# Side-chain edits in a minibinder against a MaoC-like domain-containing protein

Target, a MaoC-like domain-containing protein: MSTIDVPALTTRIGGEIGVSDWFQITQERVDAFADATLDHQWIHQAGPGADAGPFGGPIAHGYLTLSLLPHLMEGLPPLVENRRLAVNYGLDRVRFISPVRVGSRVRARAVLAGVEPIEGGVQVKIAVTVEVEESPRPAAVVETLTRLYG

Starting binder, 94 residues: GLSAEAKAKIEKAVKEGQKRAEKIAKEWGLKLDDGLKDELYNKMLEAMEKAYKKYGAKVKNLPDLFEGKALKVIKDVFKELDPNFDFWEAWQKQ

The site on the target includes helical residues Trp42, Ile43, Pro48, Gly49 and Ala52, a loop running from Gly53 to Phe55, the stretch from Phe96 to Pro99, and Arg137. The binder meets it mainly through helices 3 and 4. All structures and outcomes here are computed predictions, so experiments might show something different.

## Trial 1

What happens when the binder's Lys26 to Glu, in helix 1, is paired with Glu67 to Gln, in helix 3?

Result: A large predicted loss against the starting design. Lys26 has no steady target contact, while Glu67 rests against the target's Trp42 and hydrogen-bonds to it. The variant cannot be placed reliably on the target. Neutral Gln may be a poorer partner for Trp42, but the charge reversal at 26 could also contribute.

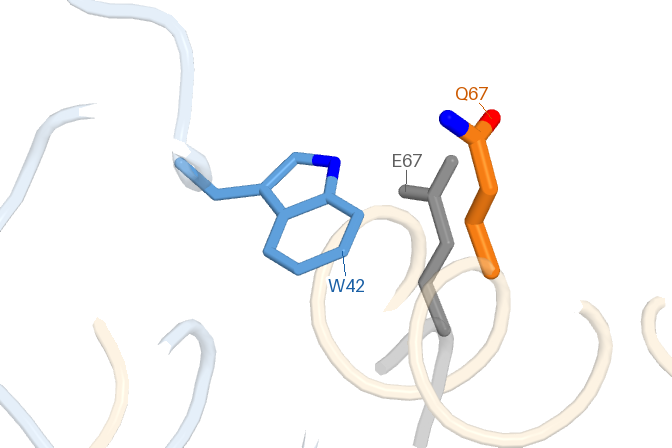
Glu67 to Gln beside target Trp42, with the old side chain in gray, the new one in orange and the target in blue. These views use one predicted model apiece and draw its polar contacts as dashes; the text counts only contacts that most of the models share.

## Trial 2

How does Phe87 to Arg, in helix 4, fare?

Result: Predicted affinity falls sharply. Phe87 lies against the target's Pro54 and Phe55, and with Arg no dependable binding arrangement emerges. These nonpolar rings probably suit a phenyl group better than a flexible, charged chain.

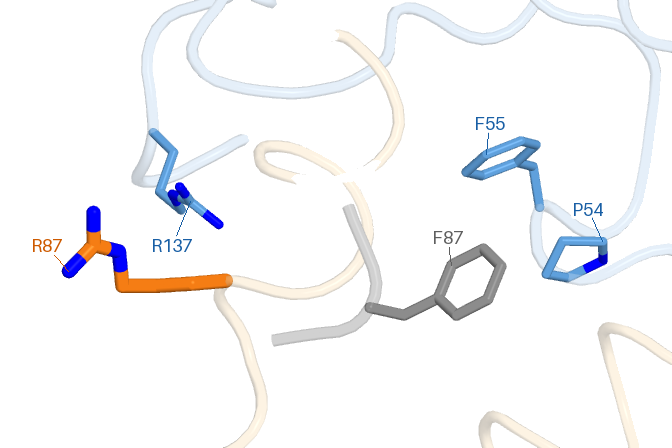
Phe87 to Arg, overlaid on the earlier pose, with target Pro54, Phe55 and Arg137.

## Trial 3

What does Trp88 to Gln, also in helix 4, do?

Result: The edit is predicted to be very damaging. Trp88 contacts the target's Phe55, Ile59, Ser98 and Pro99, and hydrogen-bonds to the backbone of Phe96 and Ile97. With Gln, the binder's placement is uncertain. An amide can form hydrogen bonds, but presumably cannot replace the broad ring surface.

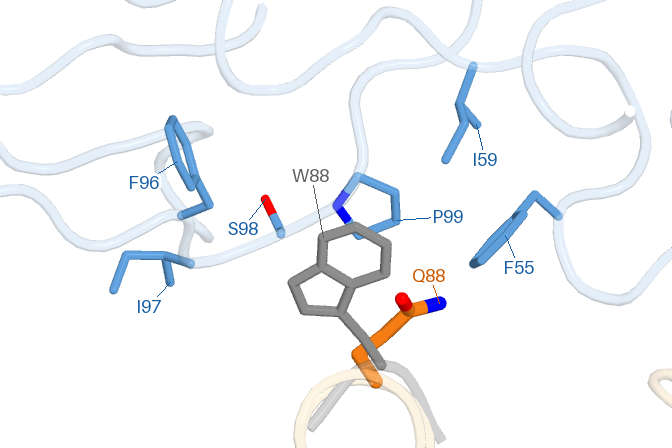
Trp88 to Gln, overlaid on the earlier pose, with target Phe55, Ile59 and Phe96 through Pro99.

## Trial 4

What follows from Gly68 to Tyr, in helix 3?

Result: The modelled interaction gets much weaker. Gly68 only grazes the target's Trp42, Gly49, Ala52, Gly53 and Pro54, and the Tyr variant yields no convincing complex. The helix probably passes too close to the target to admit a ring.

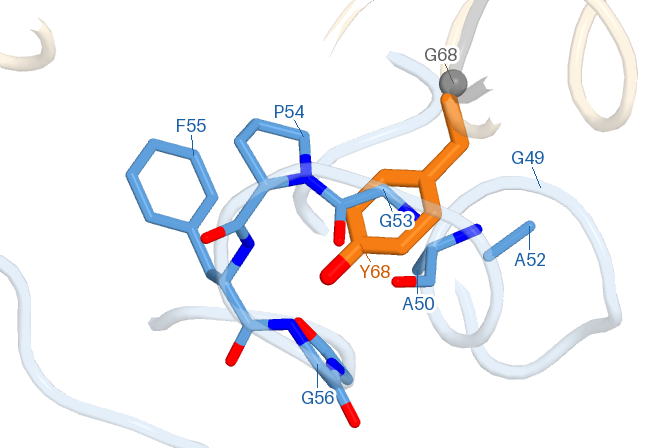
Gly68 to Tyr, overlaid on the earlier pose, with target residues including Gly49, Ala52, Gly53 and Pro54.

## Trial 5

What follows from Gly68 to Ala?

Result: A predicted gain, making this the running best. Where Gly makes only glancing contact, Ala68 sits against the target's Trp42 and Gly49. Its methyl group likely fills a small gap, and alanine's preference for helices may help too.

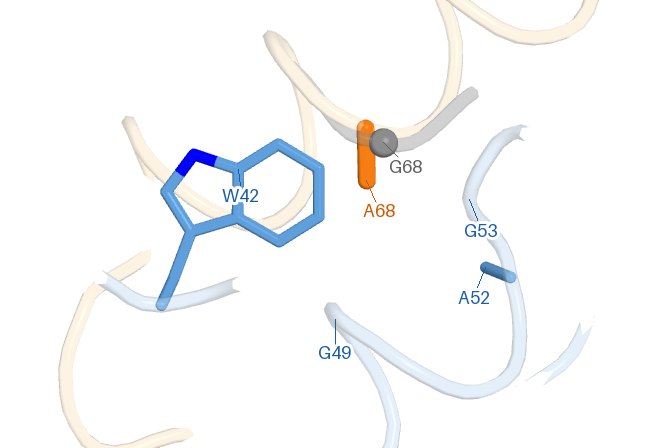
Gly68 to Ala with target Trp42, Gly49, Ala52 and Gly53.

## Trial 6

How does Ala68 to Leu compare with the running best?

Result: Predicted affinity drops steeply. Ala68 fits against the target's Trp42 and Gly49, whereas Leu leaves the binder without a reliable position. Since both are nonpolar, size is the likely problem, as with Tyr.

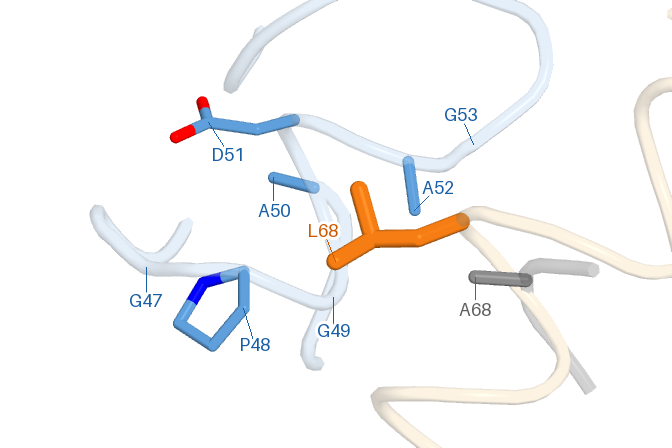
Ala68 to Leu, overlaid on the earlier pose, with target Gly47 through Gly53.

## Trial 7

What is the effect of Phe87 to His?

Result: A large predicted loss. Phe87's packing against the target's Pro54 and Phe55 gives way to an uncertain complex. His is aromatic but smaller and more polar, suggesting that a ring alone is not enough here.

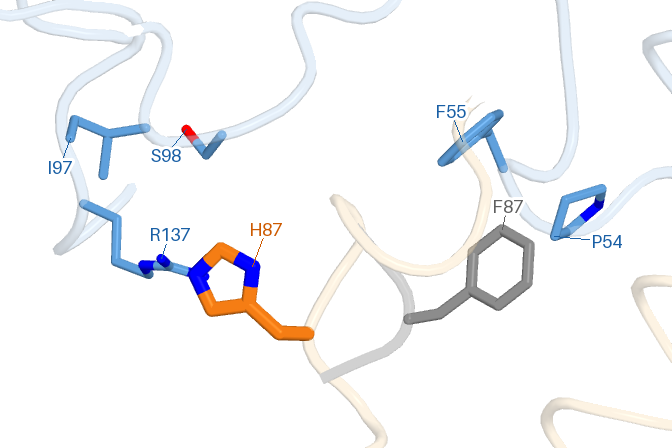
Phe87 to His, overlaid on the earlier pose, with target Pro54, Phe55, Ile97, Ser98 and Arg137.

## Trial 8

What happens with Lys75 to Trp, in helix 3, together with Phe87 to Met?

Result: The modelled interaction weakens greatly. Trp75 touches the target's Pro54 and Phe55 but lacks lysine's hydrogen bond to the Pro54 backbone. Met87 keeps Pro54 and loses Phe55. Elsewhere, binder Trp91 gains contact with target Trp42, while binder Ala68 and Lys72 lose target Gly49 and Gly53, respectively. Either edit, or both, could be responsible.

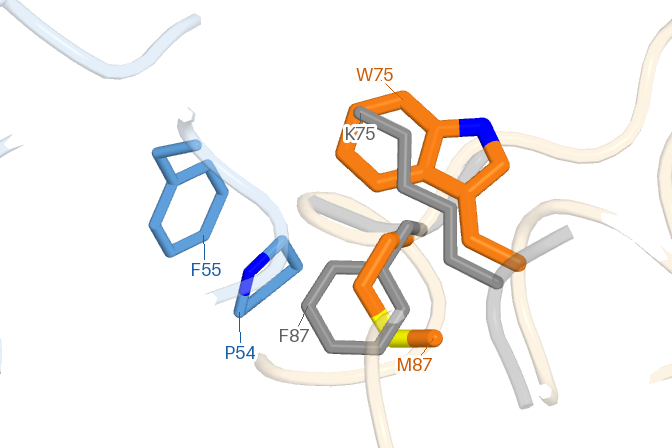
Lys75 to Trp and Phe87 to Met with target Pro54 and Phe55.

## Trial 9

How does the design respond to Leu71 to Ser, in helix 3?

Result: This is predicted to be highly damaging. Leu71 spans the target's Trp42 and Pro54, and the Ser variant has no trustworthy placement. A short, polar side chain probably leaves the space between those rings unfilled.

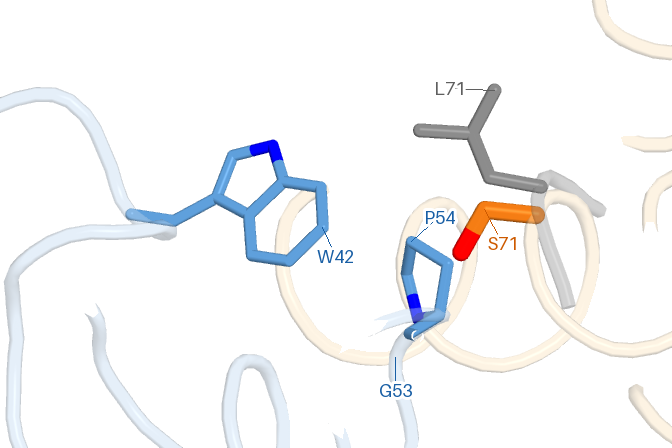
Leu71 to Ser, overlaid on the earlier pose, with target Trp42, Gly53 and Pro54.

## Trial 10

What does Trp88 to Phe do?

Result: The edit is predicted to be advantageous, and Phe88 joins Ala68 in the running best. Phe keeps contact with the target's Phe55, Ser98 and Pro99 and now lies against Ile97, giving up Ile59 and the backbone hydrogen bonds. Taken with the Gln variant, this suggests that a well-fitted nonpolar ring matters more than those bonds.

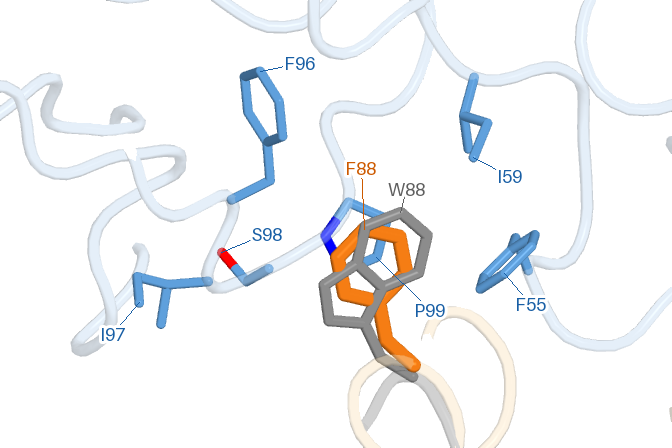
Trp88 to Phe with target Phe55, Ile59 and Phe96 through Pro99.

## Trial 11

What comes of Lys69 to Val with Leu81 to Lys, both in helix 3?

Result: Predicted affinity rises, and both edits enter the running best. Lys69 leans on the target's Ala52, which Val69 merely brushes. Position 81 has no steady target contact before or after. The contacts do not explain the gain, and neither edit can be credited alone.

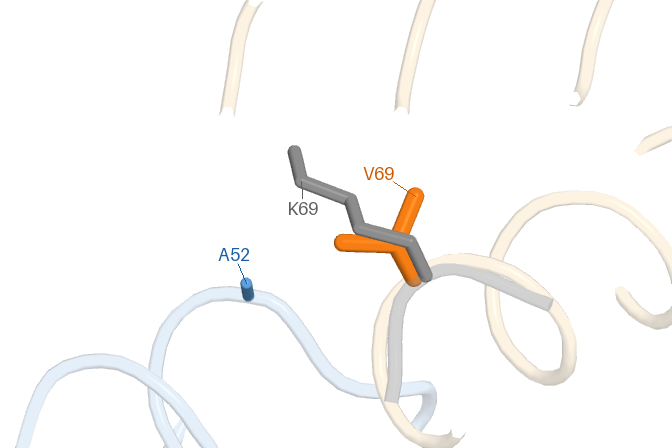
Lys69 to Val with target Ala52.

## Trial 12

How does Leu71 to Tyr fare?

Result: It is predicted to be tolerated, with affinity about unchanged, and the running best keeps Leu. Tyr71 retains contact with the target's Pro54 but not Trp42. Its ring may supply enough packing against the proline to compensate.

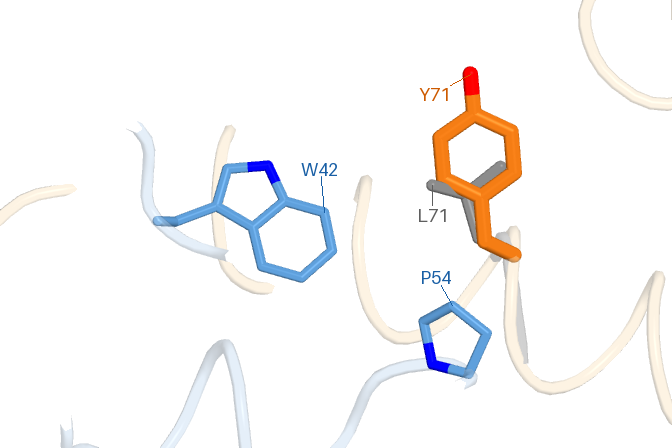
Leu71 to Tyr with target Trp42 and Pro54.

## Trial 13

How does Leu71 to Lys fare?

Result: A large predicted loss. Leu's contacts with the target's Trp42 and Pro54 give way to a complex that cannot be modelled with confidence. Lys has the length that Ser lacks, but placing its charge between these rings is probably costly.

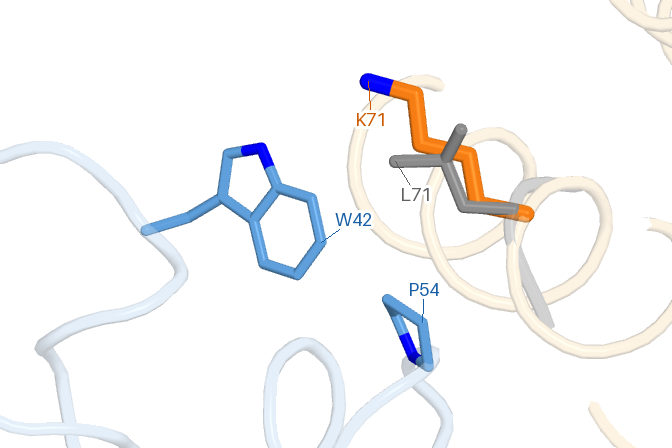
Leu71 to Lys with target Trp42 and Pro54.

## Trial 14

What happens when Phe87 to Arg accompanies Gln92 to Ile, both in helix 4?

Result: Predicted affinity falls far below that of the running best. Gln92 only skims the target's Phe96, whereas Ile92 reaches its Ile43 and Phe55. However, Arg87 trades packing against target Pro54 and Phe55 for a position near the like-charged target Arg137. The binder shifts: its Phe88 leaves target Phe55 and Ile97 and meets Pro54, while its Glu89 touches target Pro99 and replaces binder Asp86 in the salt bridge to Arg137. Trial 2 makes Arg87 the likelier cause, though Ile92 is never tested alone.

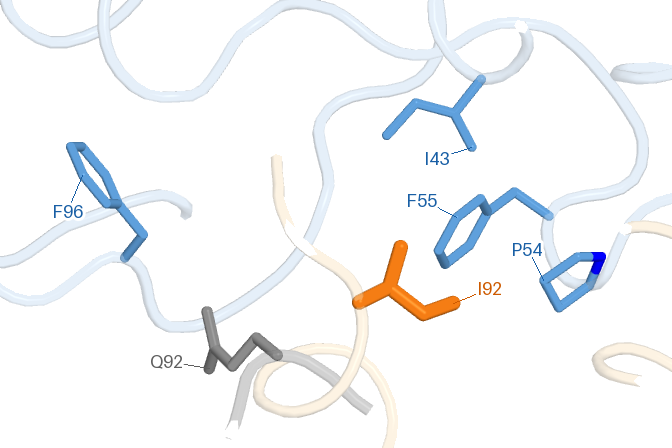
Gln92 to Ile with target Ile43, Pro54, Phe55 and Phe96.

## Trial 15

What is the effect of Glu67 to Tyr plus Lys75 to Trp?

Result: The pair is predicted to be strongly damaging. Tyr67 stays against the target's Trp42, and Trp75 touches its Phe55 as well as Pro54, but the hydrogen bonds to Trp42 and the Pro54 backbone disappear. Added ring surface seems a poor exchange for these bonds, although each edit's share is unknown.

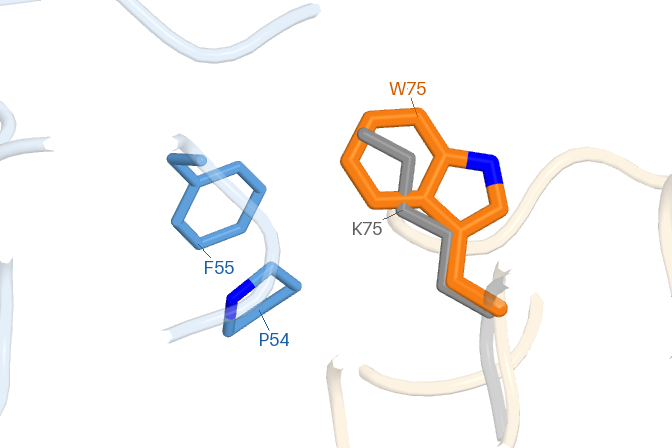
Lys75 to Trp with target Pro54 and Phe55.

## Trial 16

What does Ala68 to Asn do?

Result: The modelled interaction becomes much weaker. Asn68 keeps alanine's contacts with the target's Trp42 and Gly49 and adds a hydrogen bond to the Gly49 backbone. Yet the binder's neighbouring Glu67 loses both its packing and its hydrogen bond with Trp42. The larger side chain appears to disturb more than it adds.

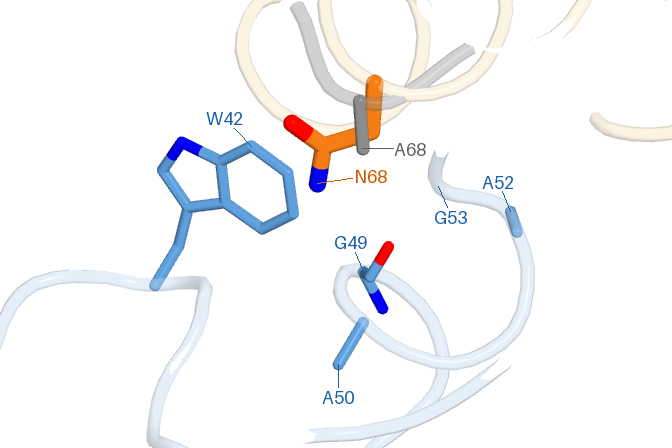
Ala68 to Asn with target Trp42, Gly49, Ala50, Ala52 and Gly53.

## The overall best design

The best design is that of trial 11, carrying Gly68 to Ala, Lys69 to Val, Leu81 to Lys and Trp88 to Phe. It shows a large predicted gain over the start, and its interface is modelled with confidence.

Final binder: GLSAEAKAKIEKAVKEGQKRAEKIAKEWGLKLDDGLKDELYNKMLEAMEKAYKKYGAKVKNLPDLFEAVALKVIKDVFKEKDPNFDFFEAWQKQ

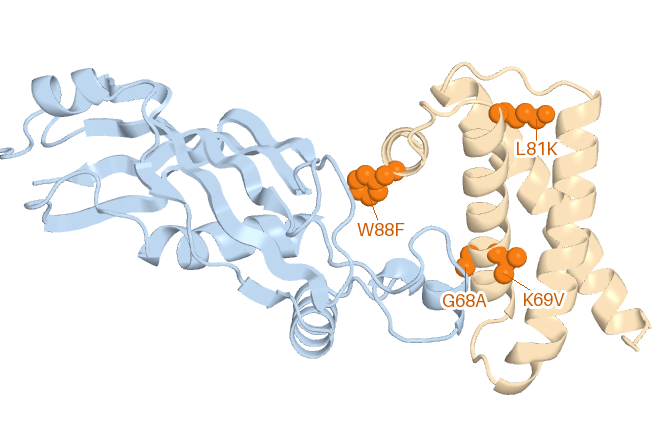
The final complex, with the target in pale blue, the binder in pale orange and side chains that differ from the start as orange spheres.

## What this target wants from a binder

The predictions favor closely fitted nonpolar side chains around the target's Trp42, Pro54 and Phe55. Binder position 68 does best with Ala, ahead of Gly, while Asn, Leu and Tyr appear too large. Position 71 suits a sizeable uncharged group, Leu or Tyr, and not Ser or Lys. At 87, Phe is strongly preferred to His or Arg. At 88, facing target Phe55 and Ile97 through Pro99, Phe leads Trp, with Gln far behind.

Around this core, the favored design keeps polar links from binder Glu67 to target Trp42, Lys75 to the Pro54 backbone, and Asp86 to Arg137, though no trial isolates their value. It also carries Val69 and Lys81, whose joint benefit is unexplained. The predictions argue against crowding position 68, putting positive charge at 71 or 87, and trading the hydrogen bonds at 67 and 75 for aromatic bulk.